Student: The site on this target, a bacterial DNA topoisomerase I or one domain of it, includes a tryptophan. What does that offer a small designed binder?

Tutor: A broad ring to lean against and an NH that can donate a hydrogen bond. Bear in mind that all structures and binding effects here are computed, not measured, and may be mistaken.

Student: The target sequence is: MSCPECKEGYLTERRSGRGKIFFGCNRYPDCKFAAWDRPLAEPCPTCASPYLLQKFSKRDGPYVACPNKECDYRREITEQPGGPGGSPEASSAA

The starting minibinder is: GHLSYYQLRRMAIMIVELSEERQAMAFRALAASRGSSRLEQKYRDMIIVLYLIREQAIEALESGYYDQDMIVENMAYVEDYLRELTN

The predicted pose of the binder on its target:
């Protein structure tokens, strides 16, 4: 995945010394993009964020959320097999 | 064991301060690694993880919510990296 911040580098999946996975731009420190959650090359439909984050909730399982603190965009990911369609997200506040 | 809200808040403050100090050490070590791709990647990884745990500690301090497992794990990163940077 191309780095969503600098667009010149690419994200690498790295394992920390304690085994936890993180993601960082290969151009660090010239580009300081990093995340604990897996970035998705999918723009936020609500705000201008060029990427979303794949997150996990103990209650609901995996979901997608916007990294922008001012944006509350969320999308649940079902564990049942489901084909990816187009981008059917309706403009809905709820 | 269980840590109190006050202890977790204090640990989050320590994580912010210590991660900043360790990151500065790791940047100097990165500059001194002189093209060893293994050492460069090691120090780069440290710098990134220190940034991420610092951000989590700041979020905890701003929200007032402290996940004990997260705080304890992040303190362990700070301790592990001190050992690596001083060994």
């Amino acid at each position: 995945m191309s780095c969503p911040e600098c667009k010149e580098g690419y994200l690498t999946e790295r394992r920390s010394g304690r085994g936890k996975i993180f993601f960082g731009c290969n151009r660090y420190p010239d580009c300081k993009f990093a995340a604990w959650d897996r970035p998705l090359a999918e723009p936020c439909p609500t705000c201008a964020s060029p990427y979303l984050l794949q997150k996990f909730s103990k209650r609901d399982g995996p979901y997608v959320a916007c990294p922008n603190k001012e944006c509350d965009y969320r999308r649940e990911i079902t564990e049942q097999p489901g084909g990816p369609g187009g981008s059917p997200e309706a403009s809905s506040a709820a | 064991g269980h840590l109190s809200y006050y202890q977790l808040r204090r640990m989050a403050i320590m994580i912010v301060e210590l991660s900043e100090e360790r990151q500065a050490m790791a940047f100097r070590a990165l500059a001194a690694s002189r093209g060893s791709s293994r050492l460069e990647q090691k120090y780069r990884d440290m710098i990134i993880v220190l940034y991420l745990i610092r951000e989590q500690a700041i979020e905890a301090l701003e929200s007032g919510y402290y996940d004990q497992d997260m705080i304890v794990e992040n303190m362990a990163y700070v301790e592990d990296y001190l050992r690596e940077l001083t060994n």

How do they meet?

Tutor: The binder's second helix lies across the target's Phe22, Tyr28 and that tryptophan, Trp36, and reaches its Arg14. The third helix meets the target's Ser16, Arg18 and Trp36. Each variant mutates the binder and is compared with the template, the best design so far.

Student: Is I47L+E73S harmful or helpful?

Tutor: Neither, the prediction suggests, so the template stays. In helix 2, Ile47 rests against the target's Tyr28, which leucine only grazes. In helix 3, Glu73 brushes the target's Arg18 and Lys20, while serine makes no lasting contact. These look like peripheral interactions.

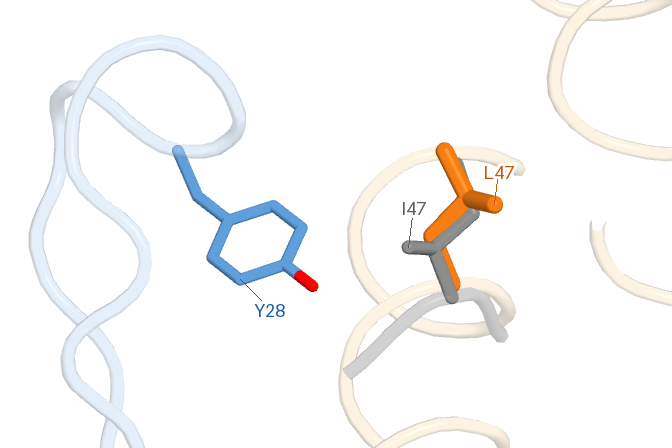
I47L beside the target's Tyr28, with the old side chain gray, the new one orange and target residues blue. Dashes in these pictures mark polar contacts in a single prediction; the description keeps to bonds found in a majority of the models.

Student: True or false: Q41R+Q56M strengthens predicted binding.

Tutor: False; predicted binding gets much weaker, and the binder cannot be placed reliably. Both sites are in helix 2. Gln41 lies against the target's Arg14, where another arginine could be repelled. Gln56 hydrogen bonds to the target's Trp36, which methionine is poorly equipped to do. Either change could be responsible.

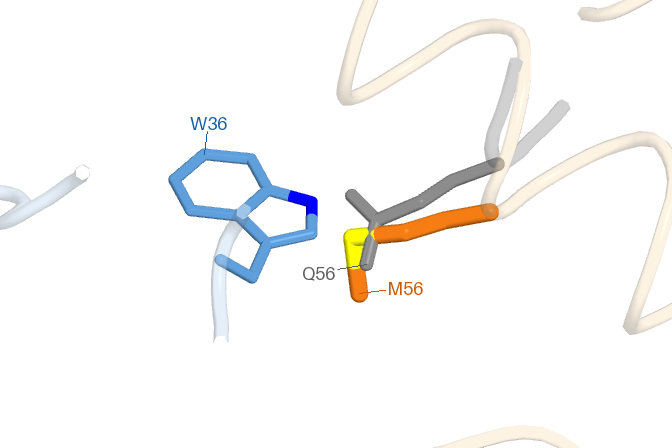
Q56M with the target's Trp36.

Student: Is the Y51I+L52V variant predicted to bind more weakly than the template, or more strongly?

Tutor: Far more weakly, most likely, with no dependable model of the complex. Tyr51 only skims the target's Ala34, but its helix 2 neighbor Leu52 nestles against Ala34, Ala35 and Trp36. Valine may be too short to fill that space, and both new residues branch near the backbone, which helices tend to disfavor.

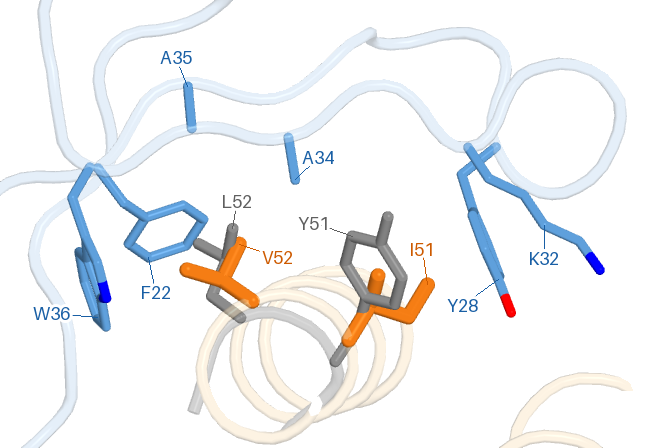
Y51I+L52V among the target's Phe22, Ala34, Ala35 and Trp36.

Student: How would modelled binding shift with I48V+Y77W?

Tutor: It would likely weaken. Valine at 48, in helix 2, still touches the target's Phe22 and Tyr28, but offers less nonpolar surface. In helix 3, Tyr77 hydrogen bonds to the target's Ser16 and touches Arg18 and Trp36. Tryptophan stays near Ser16 and Arg18 and reaches Lys20, but gives up the hydrogen bond and the Trp36 contact.

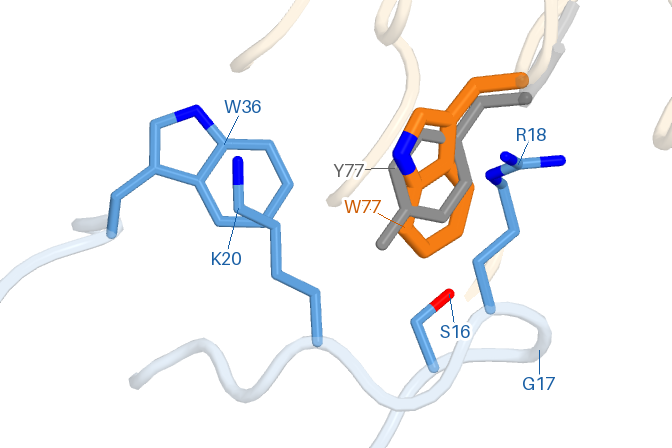
Y77W with the target's Ser16, Arg18, Lys20 and Trp36.

Student: Does D45W+L52A harm or help?

Tutor: It is predicted to do great harm, and the binding geometry becomes uncertain. Asp45, in helix 2, forms a salt bridge with the target's Arg14 and touches Phe22. Tryptophan replaces that charge with bulk, while alanine at 52 probably leaves a hollow beside the target's Trp36.

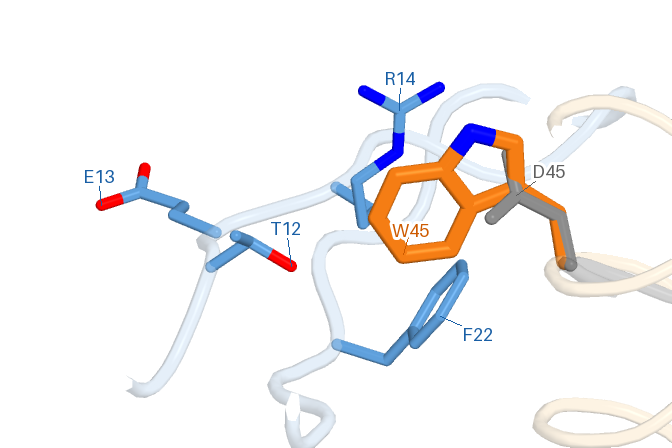
D45W laid onto the template's pose, near the target's Arg14 and Phe22.

Student: True or false: D45P+A76M improves computed binding.

Tutor: False; binding is expected to weaken, though no trustworthy arrangement emerges. Proline cannot pair with the target's Arg14 and may kink helix 2. Ala76, in helix 3, sits against the target's Arg18, where methionine might be crowded.

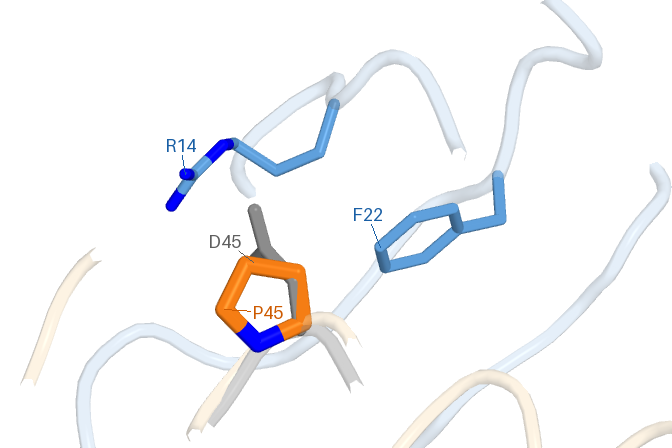
D45P with the target's Arg14 and Phe22.

Student: Is predicted binding weaker or stronger with R22Y+F27Y?

Tutor: Stronger, most likely, and this variant becomes the template. Both sites are in helix 1. Phe27 only grazes the target's Tyr28 and Pro29, whereas tyrosine settles against Pro29, and aromatic rings often stack well on proline. Position 22 has no persistent target contact before or after, though an indirect contribution remains possible.

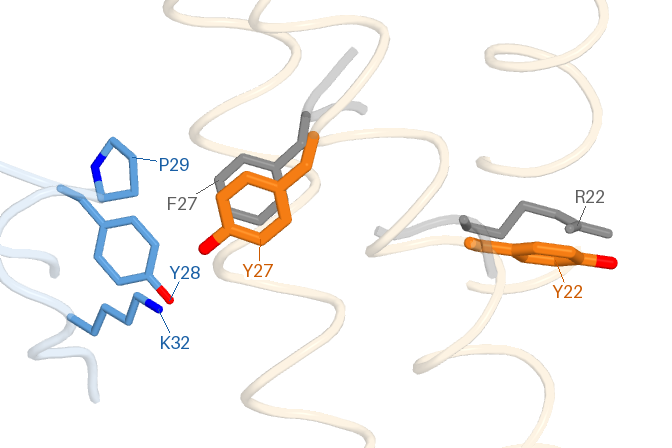
R22Y+F27Y, shown with the target's Tyr28, Pro29 and Lys32.

Student: What happens to predicted binding if this template takes on Q41R+R44F?

Tutor: It would likely weaken sharply. Arg41 touches the target's Arg14 as glutamine does, but brings positive charges together. Arg44, in helix 2, hydrogen bonds to the backbone of the target's Tyr28; phenylalanine keeps contact with that residue but cannot make the bond. The binder's Tyr27 also leaves Pro29.

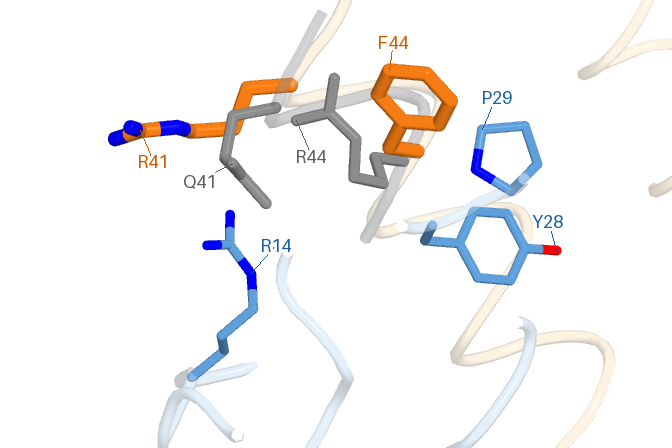
Q41R+R44F with the target's Arg14, Tyr28 and Pro29.

Student: Is D45S+Q56E harmful or helpful?

Tutor: Harmful, by the prediction. Glu56 preserves glutamine's hydrogen bond and contact with the target's Trp36. Ser45 still touches the target's Phe22 but loses Arg14. That makes the missing salt bridge the likelier cause, although the new charge at 56 may also matter.

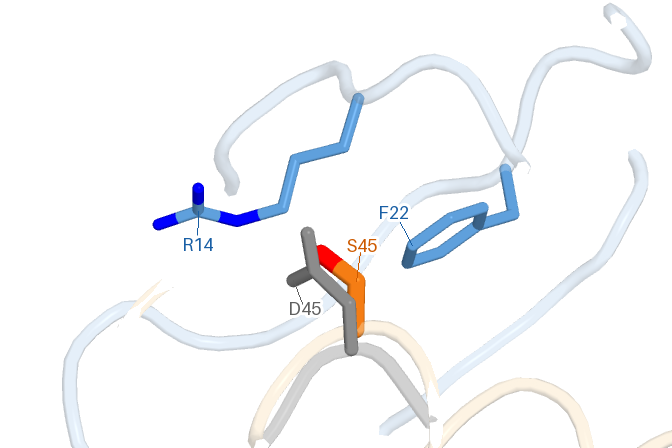
D45S with the target's Arg14 and Phe22.

Student: True or false: I48Y+Y77Q is expected to tighten binding.

Tutor: False; modelled binding is far weaker. Tyr48 retains the target's Phe22 and Tyr28, reaches Gly24, Lys32 and Ala34, and hydrogen bonds to the Cys25 backbone. Gln77 keeps the bond to the target's Ser16 and adds backbone bonds to Gly17 and Arg18, but leaves Trp36.

Student: Why might all those new contacts fail to pay?

Tutor: The bulky ring may displace its neighbors. The binder's Arg44 loses its backbone bond, and its Tyr27 shifts from the target's Pro29 to Tyr28.

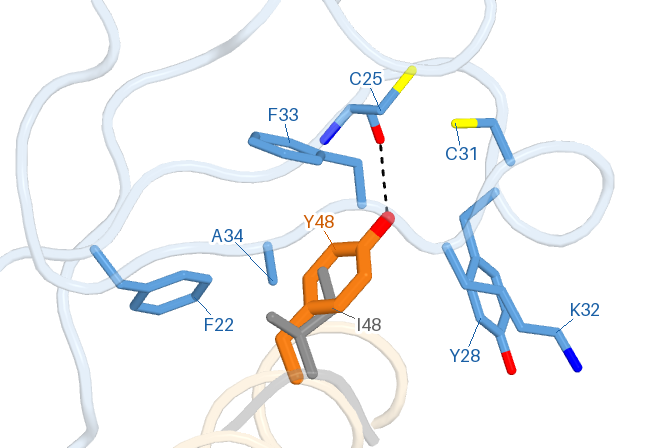
I48Y among the target's Phe22, Cys25, Tyr28, Lys32 and Ala34.

Student: Is E62D+E73D expected to bind more weakly or more strongly?

Tutor: Probably neither; the predictions are roughly equal, and the template is unchanged. Position 62, in helix 2, keeps its salt bridge with the target's Lys69 despite the shorter side chain. Position 73 trades a faint touch on the target's Lys20 for one on Arg18.

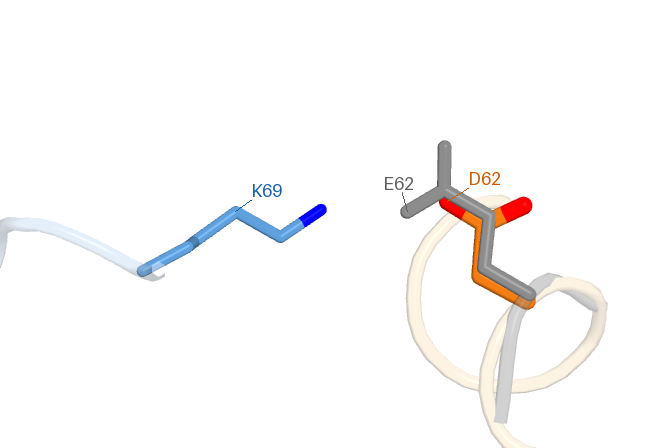
E62D with the target's Lys69.

Student: How would computed binding respond to I48M+V49Q?

Tutor: It would likely drop a long way. Met48 adds the target's Gly24 to isoleucine's contacts. Next along helix 2, Val49 lies against the target's Phe22 and Trp36; glutamine keeps both and reaches Ser16, but puts a polar amide on an aromatic patch, which may be costly. The binder's Tyr27 also leaves Pro29, and its Arg44 loses the backbone bond.

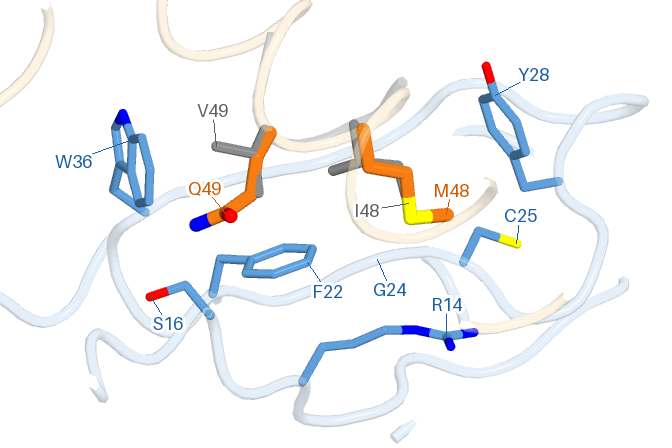
I48M+V49Q with the target's Ser16, Phe22, Gly24, Tyr28 and Trp36.

Student: Is D45K+V49A a help or a harm?

Tutor: A severe harm in the prediction, with the binder's placement left in doubt. Lysine puts a positive charge where aspartate pairs with the target's Arg14, and alanine would cover less of Phe22 and Trp36 than valine does.

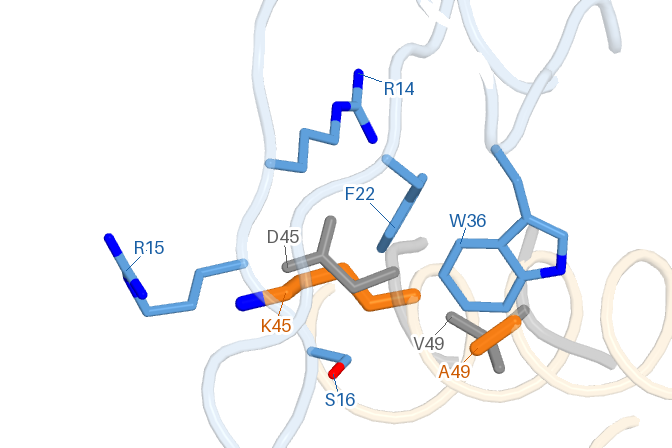
D45K+V49A with the target's Arg14, Phe22 and Trp36.

Student: True or false: V49Y+Y77Q is predicted to strengthen binding.

Tutor: False; computed binding gets weaker. Tyr49 extends beyond the target's Phe22 and Trp36 to Ser16 and Lys20, while the binder's Asp45 loses touch with Phe22, perhaps through crowding. Gln77 again gives up Trp36 and bonds to the target's Ser16 and the Gly17 and Arg18 backbone. Its own effect cannot be separated out.

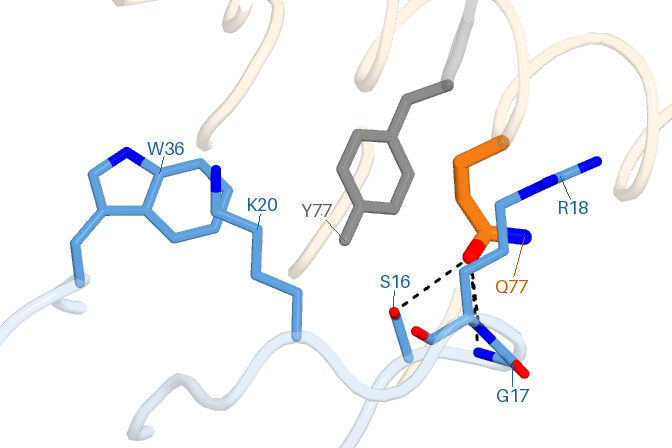
Y77Q with the target's Ser16, Gly17, Arg18 and Trp36.

Student: Is D45M+E62Y expected to be the weaker or the stronger binder?

Tutor: Much the weaker, most likely. Met45 keeps the target's Phe22 but loses Arg14, and Tyr62 only brushes Lys69, so neither salt bridge survives. The binder's Tyr27, Gln41 and Arg44 lose interactions too, suggesting a wider loosening.

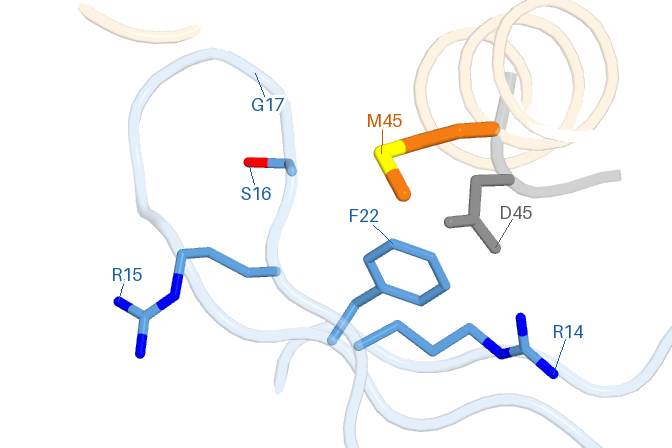
D45M with the target's Arg14 and Phe22.

Student: How would predicted binding shift with D45N+I48V?

Tutor: It would probably weaken. Asparagine resembles aspartate in shape and hydrogen bonds to the target's Arg14, but lacks the charge for a salt bridge. Val48 still meets the target's Phe22 and Tyr28, perhaps less snugly. The binder's Tyr27 and Arg44 also stop resting against Pro29 and Tyr28, respectively.

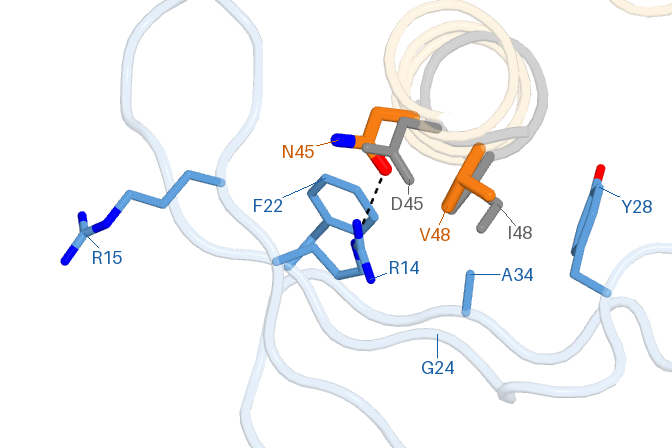
D45N+I48V with the target's Arg14, Phe22 and Tyr28.

Student: Is R44V+D45Y harmful or helpful?

Tutor: Very harmful, the prediction says. Val44 touches the target's Tyr28 without arginine's backbone bond. Tyr45 touches the target's Arg14 and Phe22 and even hydrogen bonds to Arg14, but is neutral. Staying in contact apparently does not replace the original chemistry.

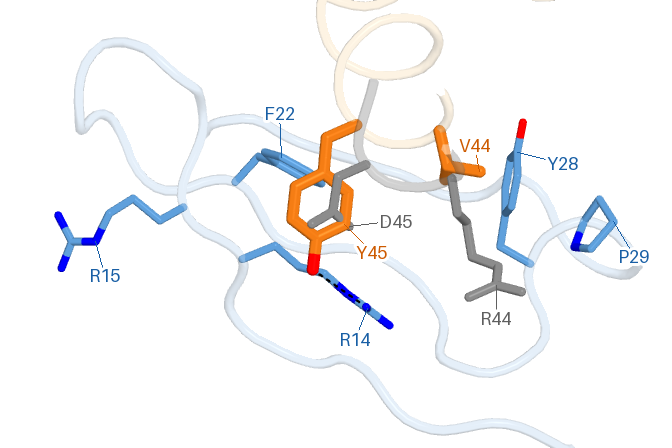
R44V+D45Y with the target's Arg14, Phe22 and Tyr28.

Student: True or false: Y27R+E59Y improves modelled binding.

Tutor: False; predicted binding weakens. Arg27 abandons the target's Pro29 and approaches Lys32, which probably repels it, and the binder's Arg44 loses its backbone bond. In helix 2, Tyr59 rests against the target's Lys69 where glutamate has no stable contact, seemingly too little compensation.

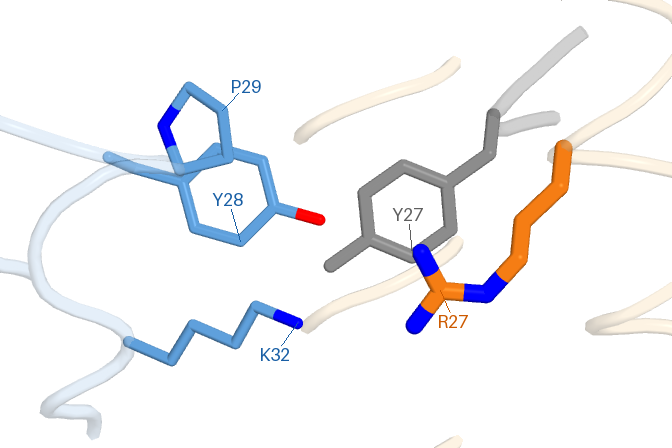
Y27R with the target's Tyr28, Pro29 and Lys32.

Student: Is Y77E+L82Y predicted to bind more weakly than the template, or more strongly?

Tutor: More strongly, most likely, so it becomes the template. Glu77 gives up the target's Trp36, keeps the Ser16 hydrogen bond and adds bonds to the backbone of Gly17 and Arg18. Position 82, also in helix 3, makes no lasting target contact as leucine or tyrosine.

Student: Doesn't glutamine at 77 make those same bonds?

Tutor: Yes, so the bonds alone do not explain it. Glutamate's negative charge may suit this positively charged stretch better. But glutamine comes paired with enlargements at 48 or 49, and Tyr82 could act indirectly, so the credit stays with the pair.

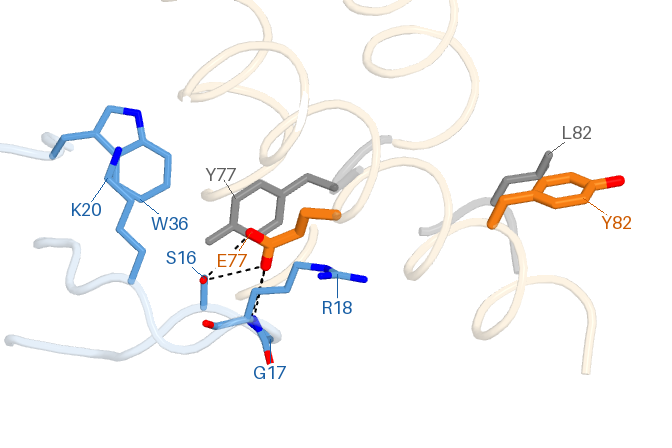
Y77E+L82Y, shown with the target's Ser16, Gly17, Arg18 and Trp36.

Student: Which design is best overall?

Tutor: The one carrying R22Y+F27Y+Y77E+L82Y. It is predicted to bind far better than the starting design, with a confidently modelled interface. Its sequence is: GHLSYYQLRRMAIMIVELSEEYQAMAYRALAASRGSSRLEQKYRDMIIVLYLIREQAIEALESGYYDQDMIVENMAEVEDYYRELTN

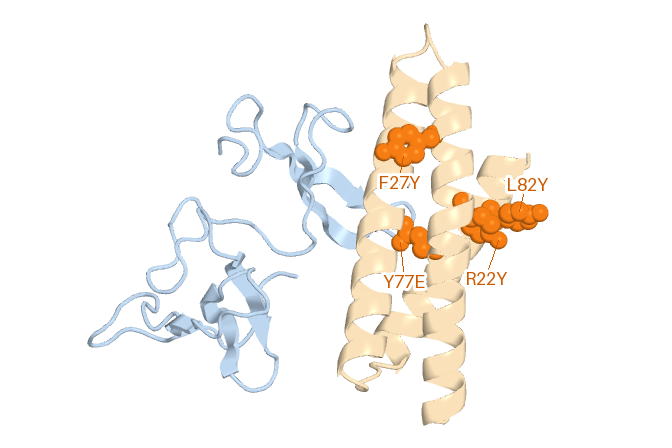
The whole final complex, with the target pale blue, the binder pale orange and side chains that differ from the start as orange spheres.

Student: So what does this target want from a binder?

Tutor: With the caution that every mutation comes in a pair, the predictions favor medium-sized nonpolar side chains at the center: the binder's Ile48, Val49 and Leu52, together covering the target's Phe22, Tyr28, Ala34, Ala35 and Trp36.

Around them, they favor acids facing the target's positive charges: Asp45 for Arg14, and Glu77 and Asp80 for Arg18, with Glu77 also bonding to Ser16 and the adjoining backbone. In the best design, Glu73 also pairs with the target's Arg18, and Glu59 with Lys69. The binder's Arg44 bonds to the Tyr28 backbone, Gln56 accepts a hydrogen bond from Trp36, and Tyr27 lays its ring against Pro29. Positions 47 and 73 seem more forgiving.

The predictions argue against shrinking or enlarging the central side chains, removing the charge at 45, losing the hydrogen bond at 44, or adding positive charge beside the target's Arg14 or Lys32. They favor a close fit and matching charge over simply making more contacts.